# Sequence edits in a minibinder against a Leptospira STAS domain protein

The target is a STAS domain protein from Leptospira.

Target sequence: MKNAFALKELIIKQFDEGSKEIIIDFEGDVYLDSSGIGAIFNTQKYVTERQGSLKLRNLSRDVMTILRIANLDKHLDIIP

Starting binder sequence: MLTKRQKEQVEYLKEVAERLKKVAKGNKNAAEIVVVVLFIALLLGGYEPEEAVEILAEVFKGDEKLSKYFEEHIDDFEDFYDFYKNN

In silico complex, binder last:
Amino acid sequence: MKNAFALKELIIKQFDEGSKEIIIDFEGDVYLDSSGIGAIFNTQKYVTERQGSLKLRNLSRDVMTILRIANLDKHLDIIP
Amino acid sequence: MLTKRQKEQVEYLKEVAERLKKVAKGNKNAAEIVVVVLFIALLLGGYEPEEAVEILAEVFKGDEKLSKYFEEHIDDFEDFYDFYKNN
């Protein structure tokens, strides 16, 4: 199931409701496909341009490896 | 039409693509993941979308699945960049 639209809507809604720091927790069986990866970077740009921050946690090992191979992990704020 | 700098990027990204395919092996969406991840990496590296498309076309040359996915979704990548840059 592709969740890119839902993820983008959730992040933007939380930010518009006044949250300056948004943390997305991928714990559990949250599937992250290519559309979700794109949505993460789009919403990170949206939030940081508006003086907020987007933080991610509990990314799966496979997703982390993919991000590291492509050097995308250094463009994200990934917390423990 | 690739510049010398772009050709060097192609060589690097072919290696990255091979590593990504290895990690994504067994995933039915592996081609999709590789293409999107490399496109984002190029945009974050400062390439304009037209440059990124030319570079990736050469990177994926000879890989039928990657080339097919890339060409089928090229307009989506350009729309992604327009939103990314302007929002």

All structures and binding outcomes described here are computed predictions, not laboratory measurements.

## 1. L20->F and V36->N

Binder L20, in helix 1, rests against target I66 and I69, while binder V36, in helix 2, meets target S34. Editing them together is predicted to be very harmful, and the starting sequence remains the parent. No reliable pose emerges, so crowding by the ring and the cost of burying an amide are only possibilities.

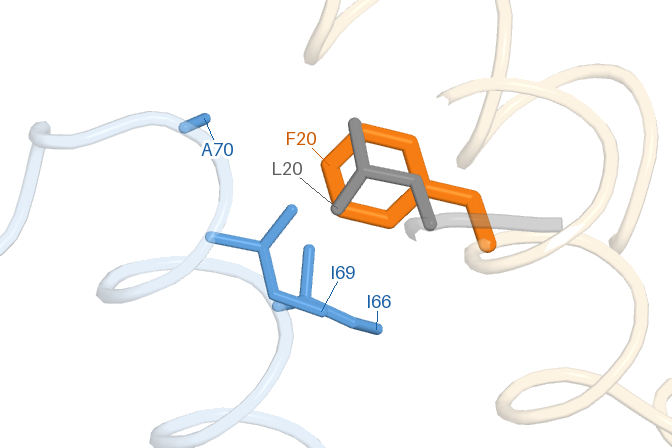
L20->F near target I66, I69 and A70, with the old side chain gray, the new one orange and target residues blue. Only one of the repeated predictions is pictured each time, with dashes for its possible hydrogen bonds; a bond that most other predictions lack is treated as absent in the text.

## 2. A41->N, F83->Y and Y84->F

Binder A41 grazes target A70 and L72. In helix 4, F83 contacts target K8 and N42, and Y84 contacts target N42 and K45. The variant scores level with the parent sequence and is set aside. Its N41 hydrogen-bonds to the target backbone at A70, Y83 retains only target N42, and F84 moves to target F41. Gains and losses may cancel.

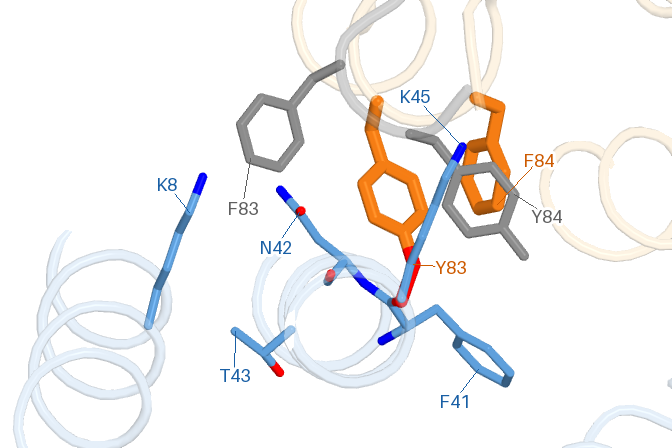
F83->Y and Y84->F with target K8, F41, N42 and K45.

## 3. I33->M and F80->L

Binder I33 touches target I66, and binder F80 covers target G38 and N42. The pair is predicted to be harmless but is not retained. The longer methionine also reaches target D33, S34 and I37, whereas the leucine keeps only G38, so broader packing in helix 2 may offset thinner packing in helix 4.

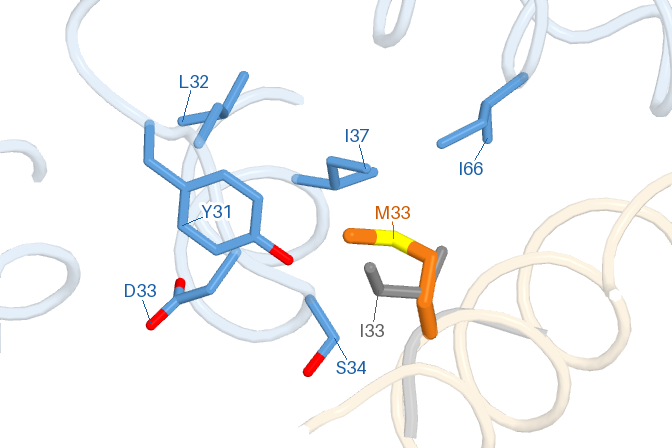
I33->M among target D33, S34, I37 and I66.

## 4. V16->I, F83->D and K85->M

Binder V16 and K85 brush target I69 and K45 respectively, and binder F83 lies against target K8 and N42. Predicted binding is essentially unchanged, and the parent stands. Binder I16 meets I69 more fully, M85 remains peripheral, and D83 forms a salt bridge with K8. Charge pairing can apparently replace aromatic packing beside this lysine.

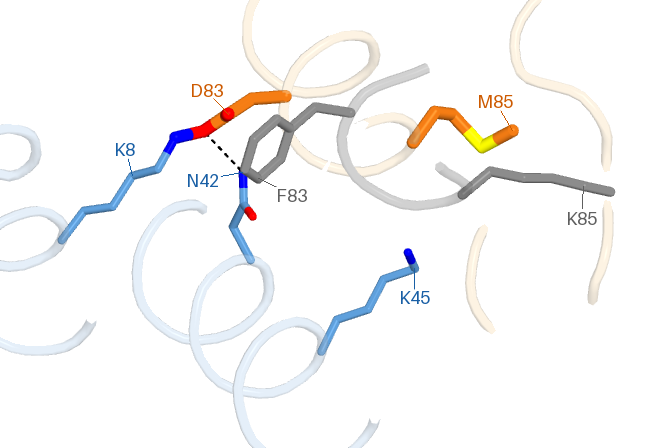
F83->D and K85->M beside target K8, N42 and K45.

## 5. V23->F and V36->M

Binder V23 sits against target T65 and I69, and binder V36 against target S34. The variant is expected to be a stronger binder and becomes the parent sequence. F23 spreads across target D62, T65, I66 and I69, M36 keeps S34, and binder V16 gains target A70. The ring's wider coverage of this largely nonpolar helix face is a plausible cause, although neither edit is tested alone.

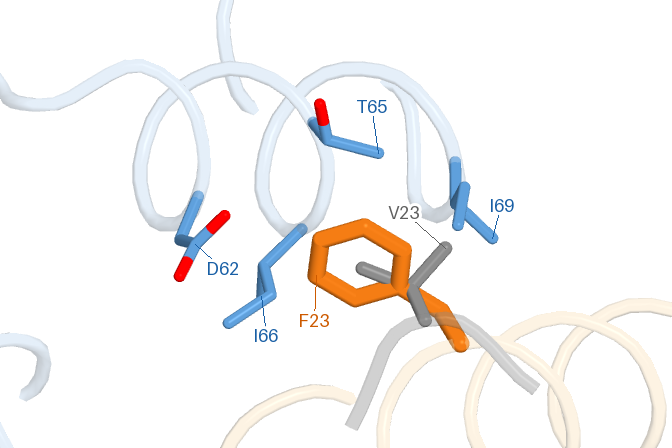
V23->F against target D62, T65, I66 and I69.

## 6. E32->T and F80->Q

Binder E32 hydrogen-bonds to target S34 but lies near the like-charged target D33, and binder F80 covers target G38 and N42. These edits are predicted to be harmless and are left behind. T32 hardly reaches S34, while Q80 makes a backbone hydrogen bond with N42. Relief of charge repulsion may compensate for the lost serine bond.

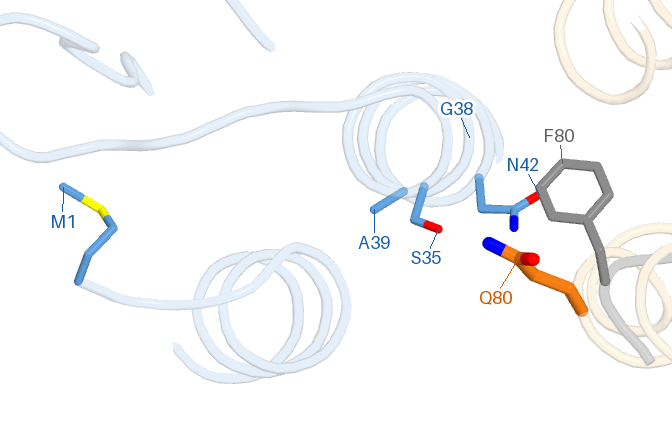
F80->Q near target G38 and N42.

## 7. D76->K and Y84->H

Binder D76 makes no persistent contact with the target, while Y84 lies along target N42 and K45, with a backbone hydrogen bond to the latter. The variant scores about the same as the parent, which is kept. K76 is likewise free of the target, and H84 touches only K45, suggesting that a smaller ring suffices.

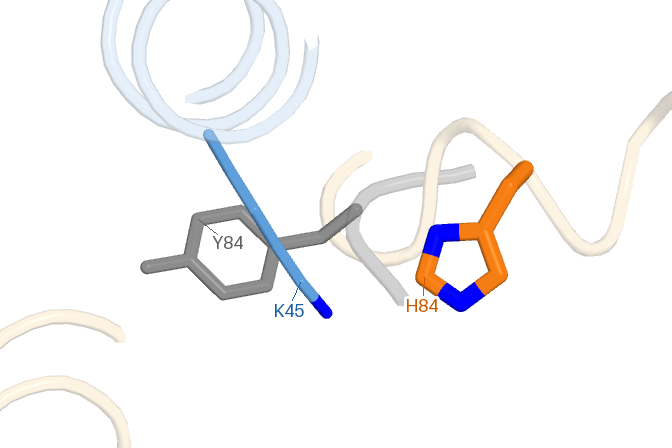
Y84->H beside target K45, with the old binder superposed on the new pose.

## 8. I33->T and M36->A

In helix 2, binder I33 and M36 contact target I66 and S34 respectively. Shrinking both is predicted to be harmful, and the variant is dropped. The new residues keep those partners, but binder F23 loses target I69 and binder N29 loses its hydrogen bond to target Y31. Reduced nonpolar bulk probably loosens the surrounding fit.

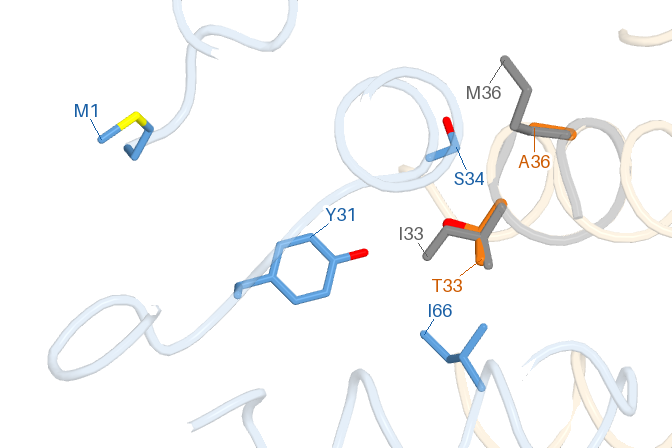
I33->T and M36->A with target Y31, S34 and I66.

## 9. V16->A and Y84->W

Binder V16 touches target I69 and A70, and binder Y84 touches target N42 and K45. The variant scores on a par with the parent and is not adopted. W84 adds target F41 and a backbone hydrogen bond with N42, but A16 only skims I69, and binder F23 loses that residue. The larger ring may make up for a weakened helix 1 contact.

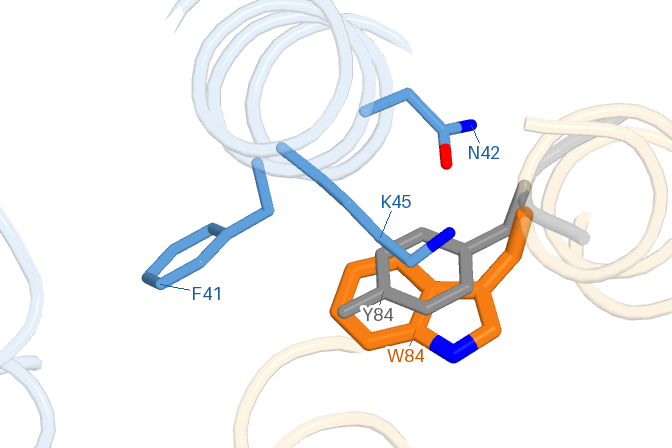
Y84->W against target F41, N42 and K45.

## 10. L2->F and A41->V

Binder L2 lies in a loop clear of the target, and binder A41 just reaches target L72. The pair is predicted to be helpful, and both edits enter the parent sequence. F2 stays clear, while V41 settles against L72. Filling space beside this leucine with a small hydrophobic side chain is the likelier explanation, though an indirect effect of F2 cannot be excluded.

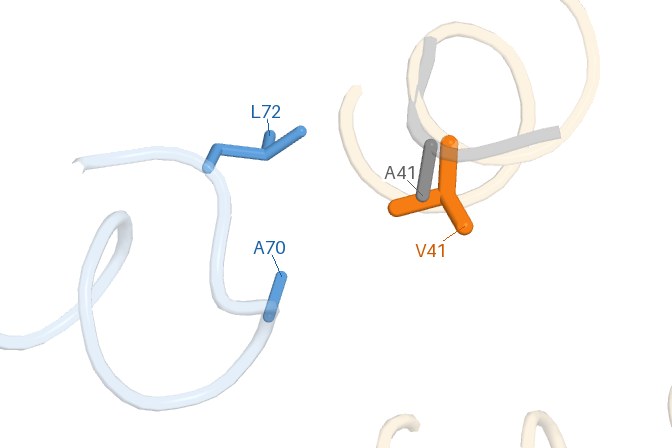
A41->V beside target A70 and L72.

## 11. N27->R, K85->Y and N87->D

Binder N27, in a loop, and K85 lightly touch target L32 and K45 respectively, and the terminal N87 has a backbone hydrogen bond with target R50. The variant is expected to be a weaker binder and is discarded. R27 forms a salt bridge with target D62, but D87 disengages and Y85 only grazes target N42. Binder I40 and L44 also lose target F41 and H75 respectively, which may outweigh an exposed charge pair.

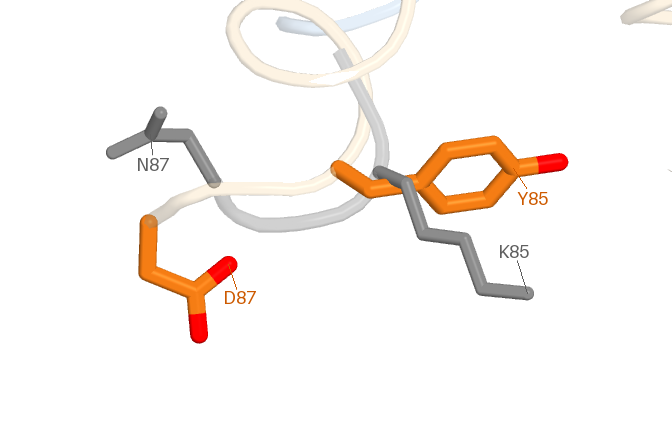
N87->D and K85->Y, with the old binder superposed on the new pose and no target residue close enough to draw.

## 12. E18->S and V37->T

Binder E18 is away from the interface, whereas binder V37 loosely borders target I37, I66, A70 and L72. This variant scores below the parent and goes no further. S18 remains uninvolved. T37 contacts I66 and hydrogen-bonds to target S34, while binder E32 loses that serine. A hydroxyl may suit these nonpolar surroundings poorly, and may compete with E32.

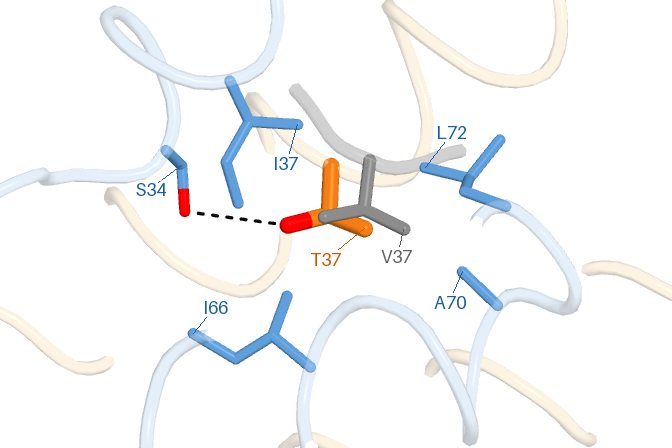
V37->T among target S34, I37, I66, A70 and L72.

## 13. I40->L and F80->I

Binder I40 nestles among target I37, F41 and L72, and binder F80 spans target G38 and N42. The combination is predicted to be harmful, so the parent is unchanged. L40 keeps only I37, and I80 scarcely meets G38. Since position 80 accepts leucine and glutamine in earlier variants, the altered branching at position 40 is the stronger suspect.

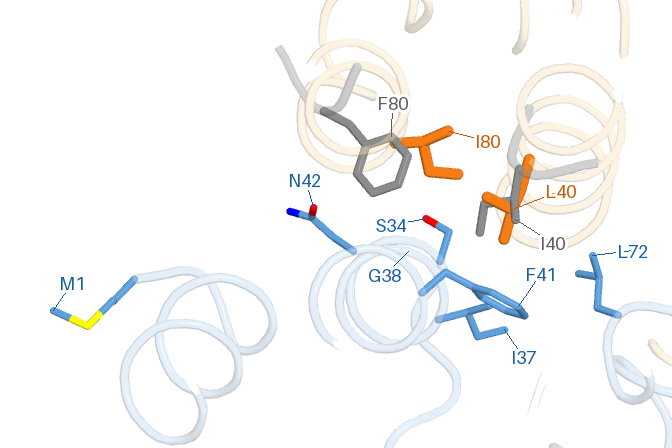
I40->L and F80->I with target I37, G38, F41, N42 and L72.

## 14. V16->P, E32->I and L44->E

Binder V16 contacts target A70, E32 hydrogen-bonds to target S34, and L44 leans on target F41 and H75. The variant scores far below the parent and is rejected. Without a dependable pose, no new contacts can be described. Proline may disrupt helix 1, and glutamate would place a charge against the target's phenylalanine, but the effects cannot be separated.

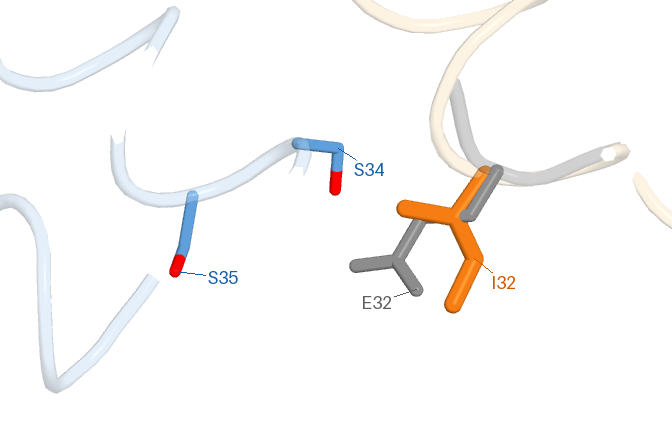
E32->I near target S34 and S35, with the variant superposed on the earlier design's pose.

## 15. V37->W and F80->Y

Binder V37 makes light contact with target I37, I66, A70 and L72, while binder F80 lies over target G38 and N42. A much weaker binder is expected, and neither edit is kept. The pose shifts: W37 presses into a region extending from target D33 and S34 to L67 and L72, and Y80 moves to target M1, S34 and S35. Tryptophan is probably too large for this site, despite its added contacts.

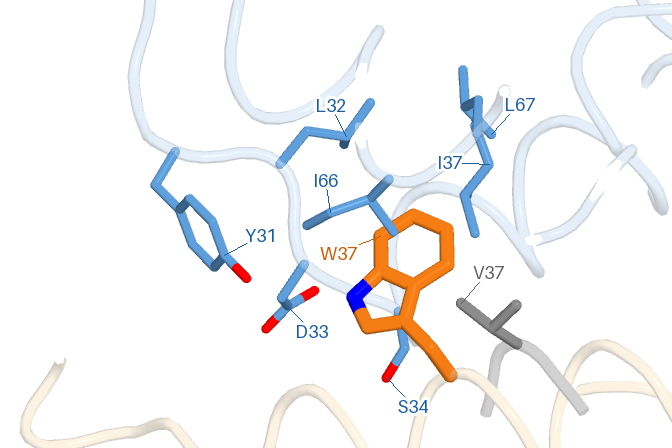
V37->W among target D33, S34, I37, I66 and L67.

## 16. F80->W and N87->E

Binder F80 contacts target G38 and N42, and N87 has its backbone hydrogen bond with target R50. The edits are predicted to be harmless, and the parent stays in place. W80 keeps both partners and hydrogen-bonds to the G38 backbone, while E87 exchanges R50 for a salt bridge with target K8. Such polar bonds may gain little over bonds to water.

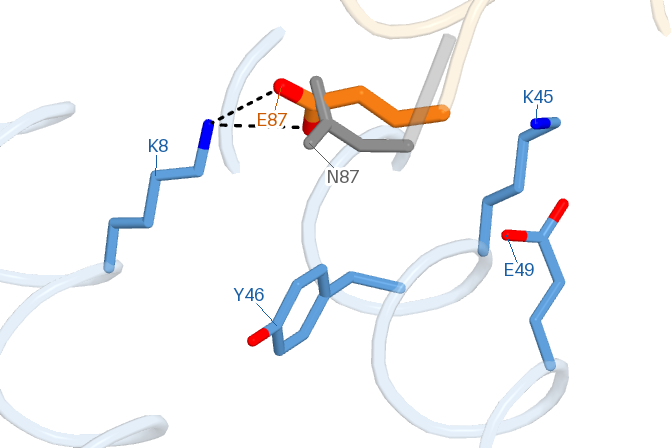
N87->E with target K8, K45, Y46 and E49.

## 17. V37->L and L44->F

Binder V37 sits loosely beside target I37, I66, A70 and L72, and binder L44 meets target F41 and H75. Enlarging both is predicted to be harmful, and the variant is abandoned. L37 engages I66 and L72 and F44 keeps its partners, but binder I33 loses target I66 and binder I40 loses target I37. The added bulk may hold helix 2 away from the surface.

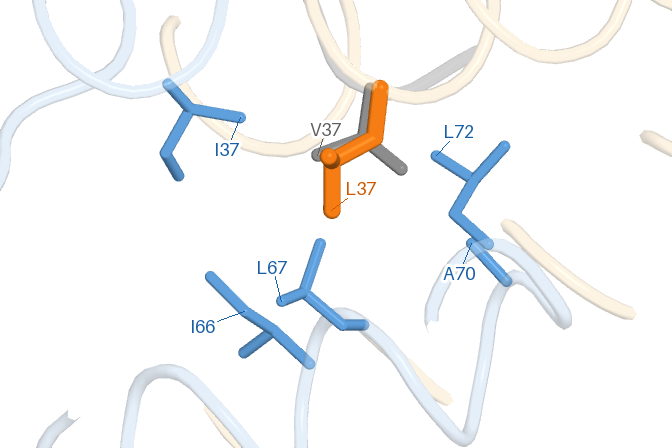
V37->L among target I37, I66, A70 and L72.

## 18. N29->K, F80->Y and F83->D

Binder N29, in a loop, hydrogen-bonds to target Y31. Binder F80 touches target G38 and N42, and F83 touches target K8 and N42. The variant scores much like the parent and does not replace it. K29 pairs with target D33, Y80 hydrogen-bonds to the G38 backbone, and D83 engages K8 and N42. Tyrosine's acceptability here further implicates W37 in variant 15.

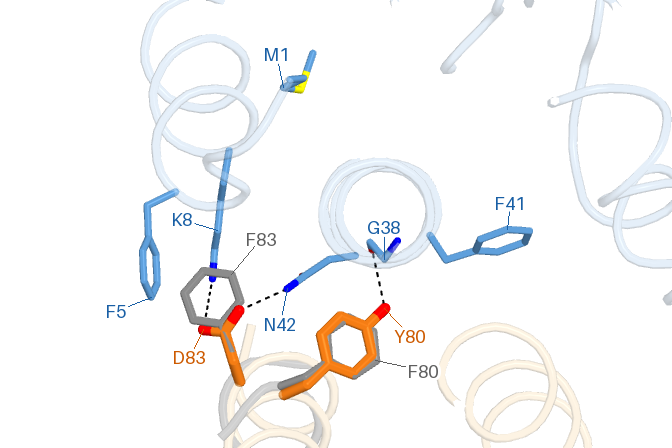
F80->Y and F83->D with target K8, G38 and N42.

## 19. R19->Q, A31->P and E48->S

Binder R19 lies against target I69, whereas A31, in helix 2, and E48, in a loop, have no lasting target partner. The variant scores above the parent and takes its place. Q19 retains I69, P31 and S48 stay off the interface, and binder M36 gains target G38. These small changes in contact do not clearly explain the improvement.

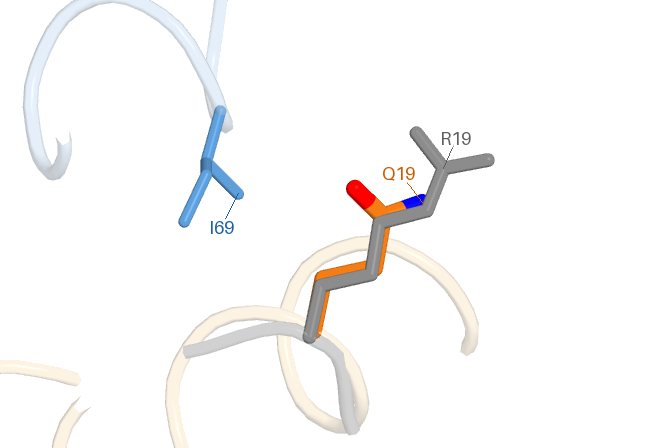
R19->Q beside target I69.

## The resulting design and the target's preferences

Variant 19 is the best overall and is expected to be a much stronger binder than the starting design. It carries L2->F, R19->Q, V23->F, A31->P, V36->M, A41->V and E48->S, and its interface is modelled with confidence.

Final binder sequence: MFTKRQKEQVEYLKEVAEQLKKFAKGNKNAPEIVVMVLFIVLLLGGYSPEEAVEILAEVFKGDEKLSKYFEEHIDDFEDFYDFYKNN

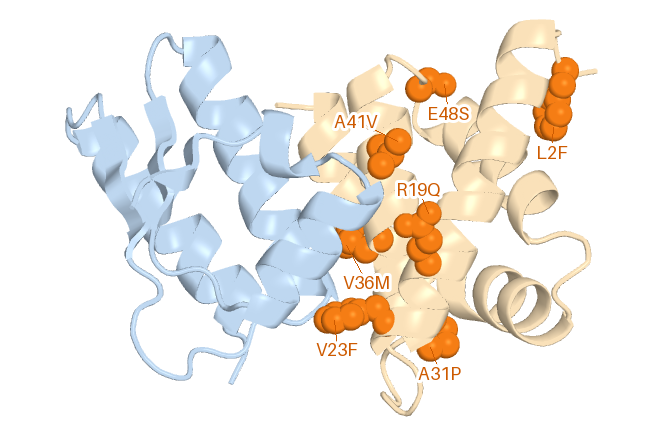
The final complex, with the target pale blue, the binder pale orange and side chains that differ from the start as orange spheres.

The predictions favor closely fitted nonpolar packing from helices 1 and 2. Binder L20, an aromatic ring at 23 and I33 cover the target surface around I66 and I69, while a methionine at 36 meets target S34 and G38. Binder I40, V41 and L44 supply aliphatic side chains to the patch formed by target I37, F41, L72 and H75. Binder position 37 appears to need a small nonpolar residue, since every variant replacing its valine scores lower. These preferences are inferred from combined edits.

The polar margin looks more permissive. Binder Y12 and E32 hydrogen-bond to target N71 and S34, though E32 can be replaced. In helix 4, facing target K8, G38, N42 and K45, positions 80 and 83 accept aromatic or polar residues and position 84 accepts several rings, without a predicted gain.

The predictions argue against extra bulk or polarity at binder position 37, reshaping I40 or L44, shrinking positions 33 and 36 together, and probably proline within helix 1. No variant that adds a salt bridge scores above its parent, so preserving the nonpolar fit appears to matter more than adding charge pairs around it.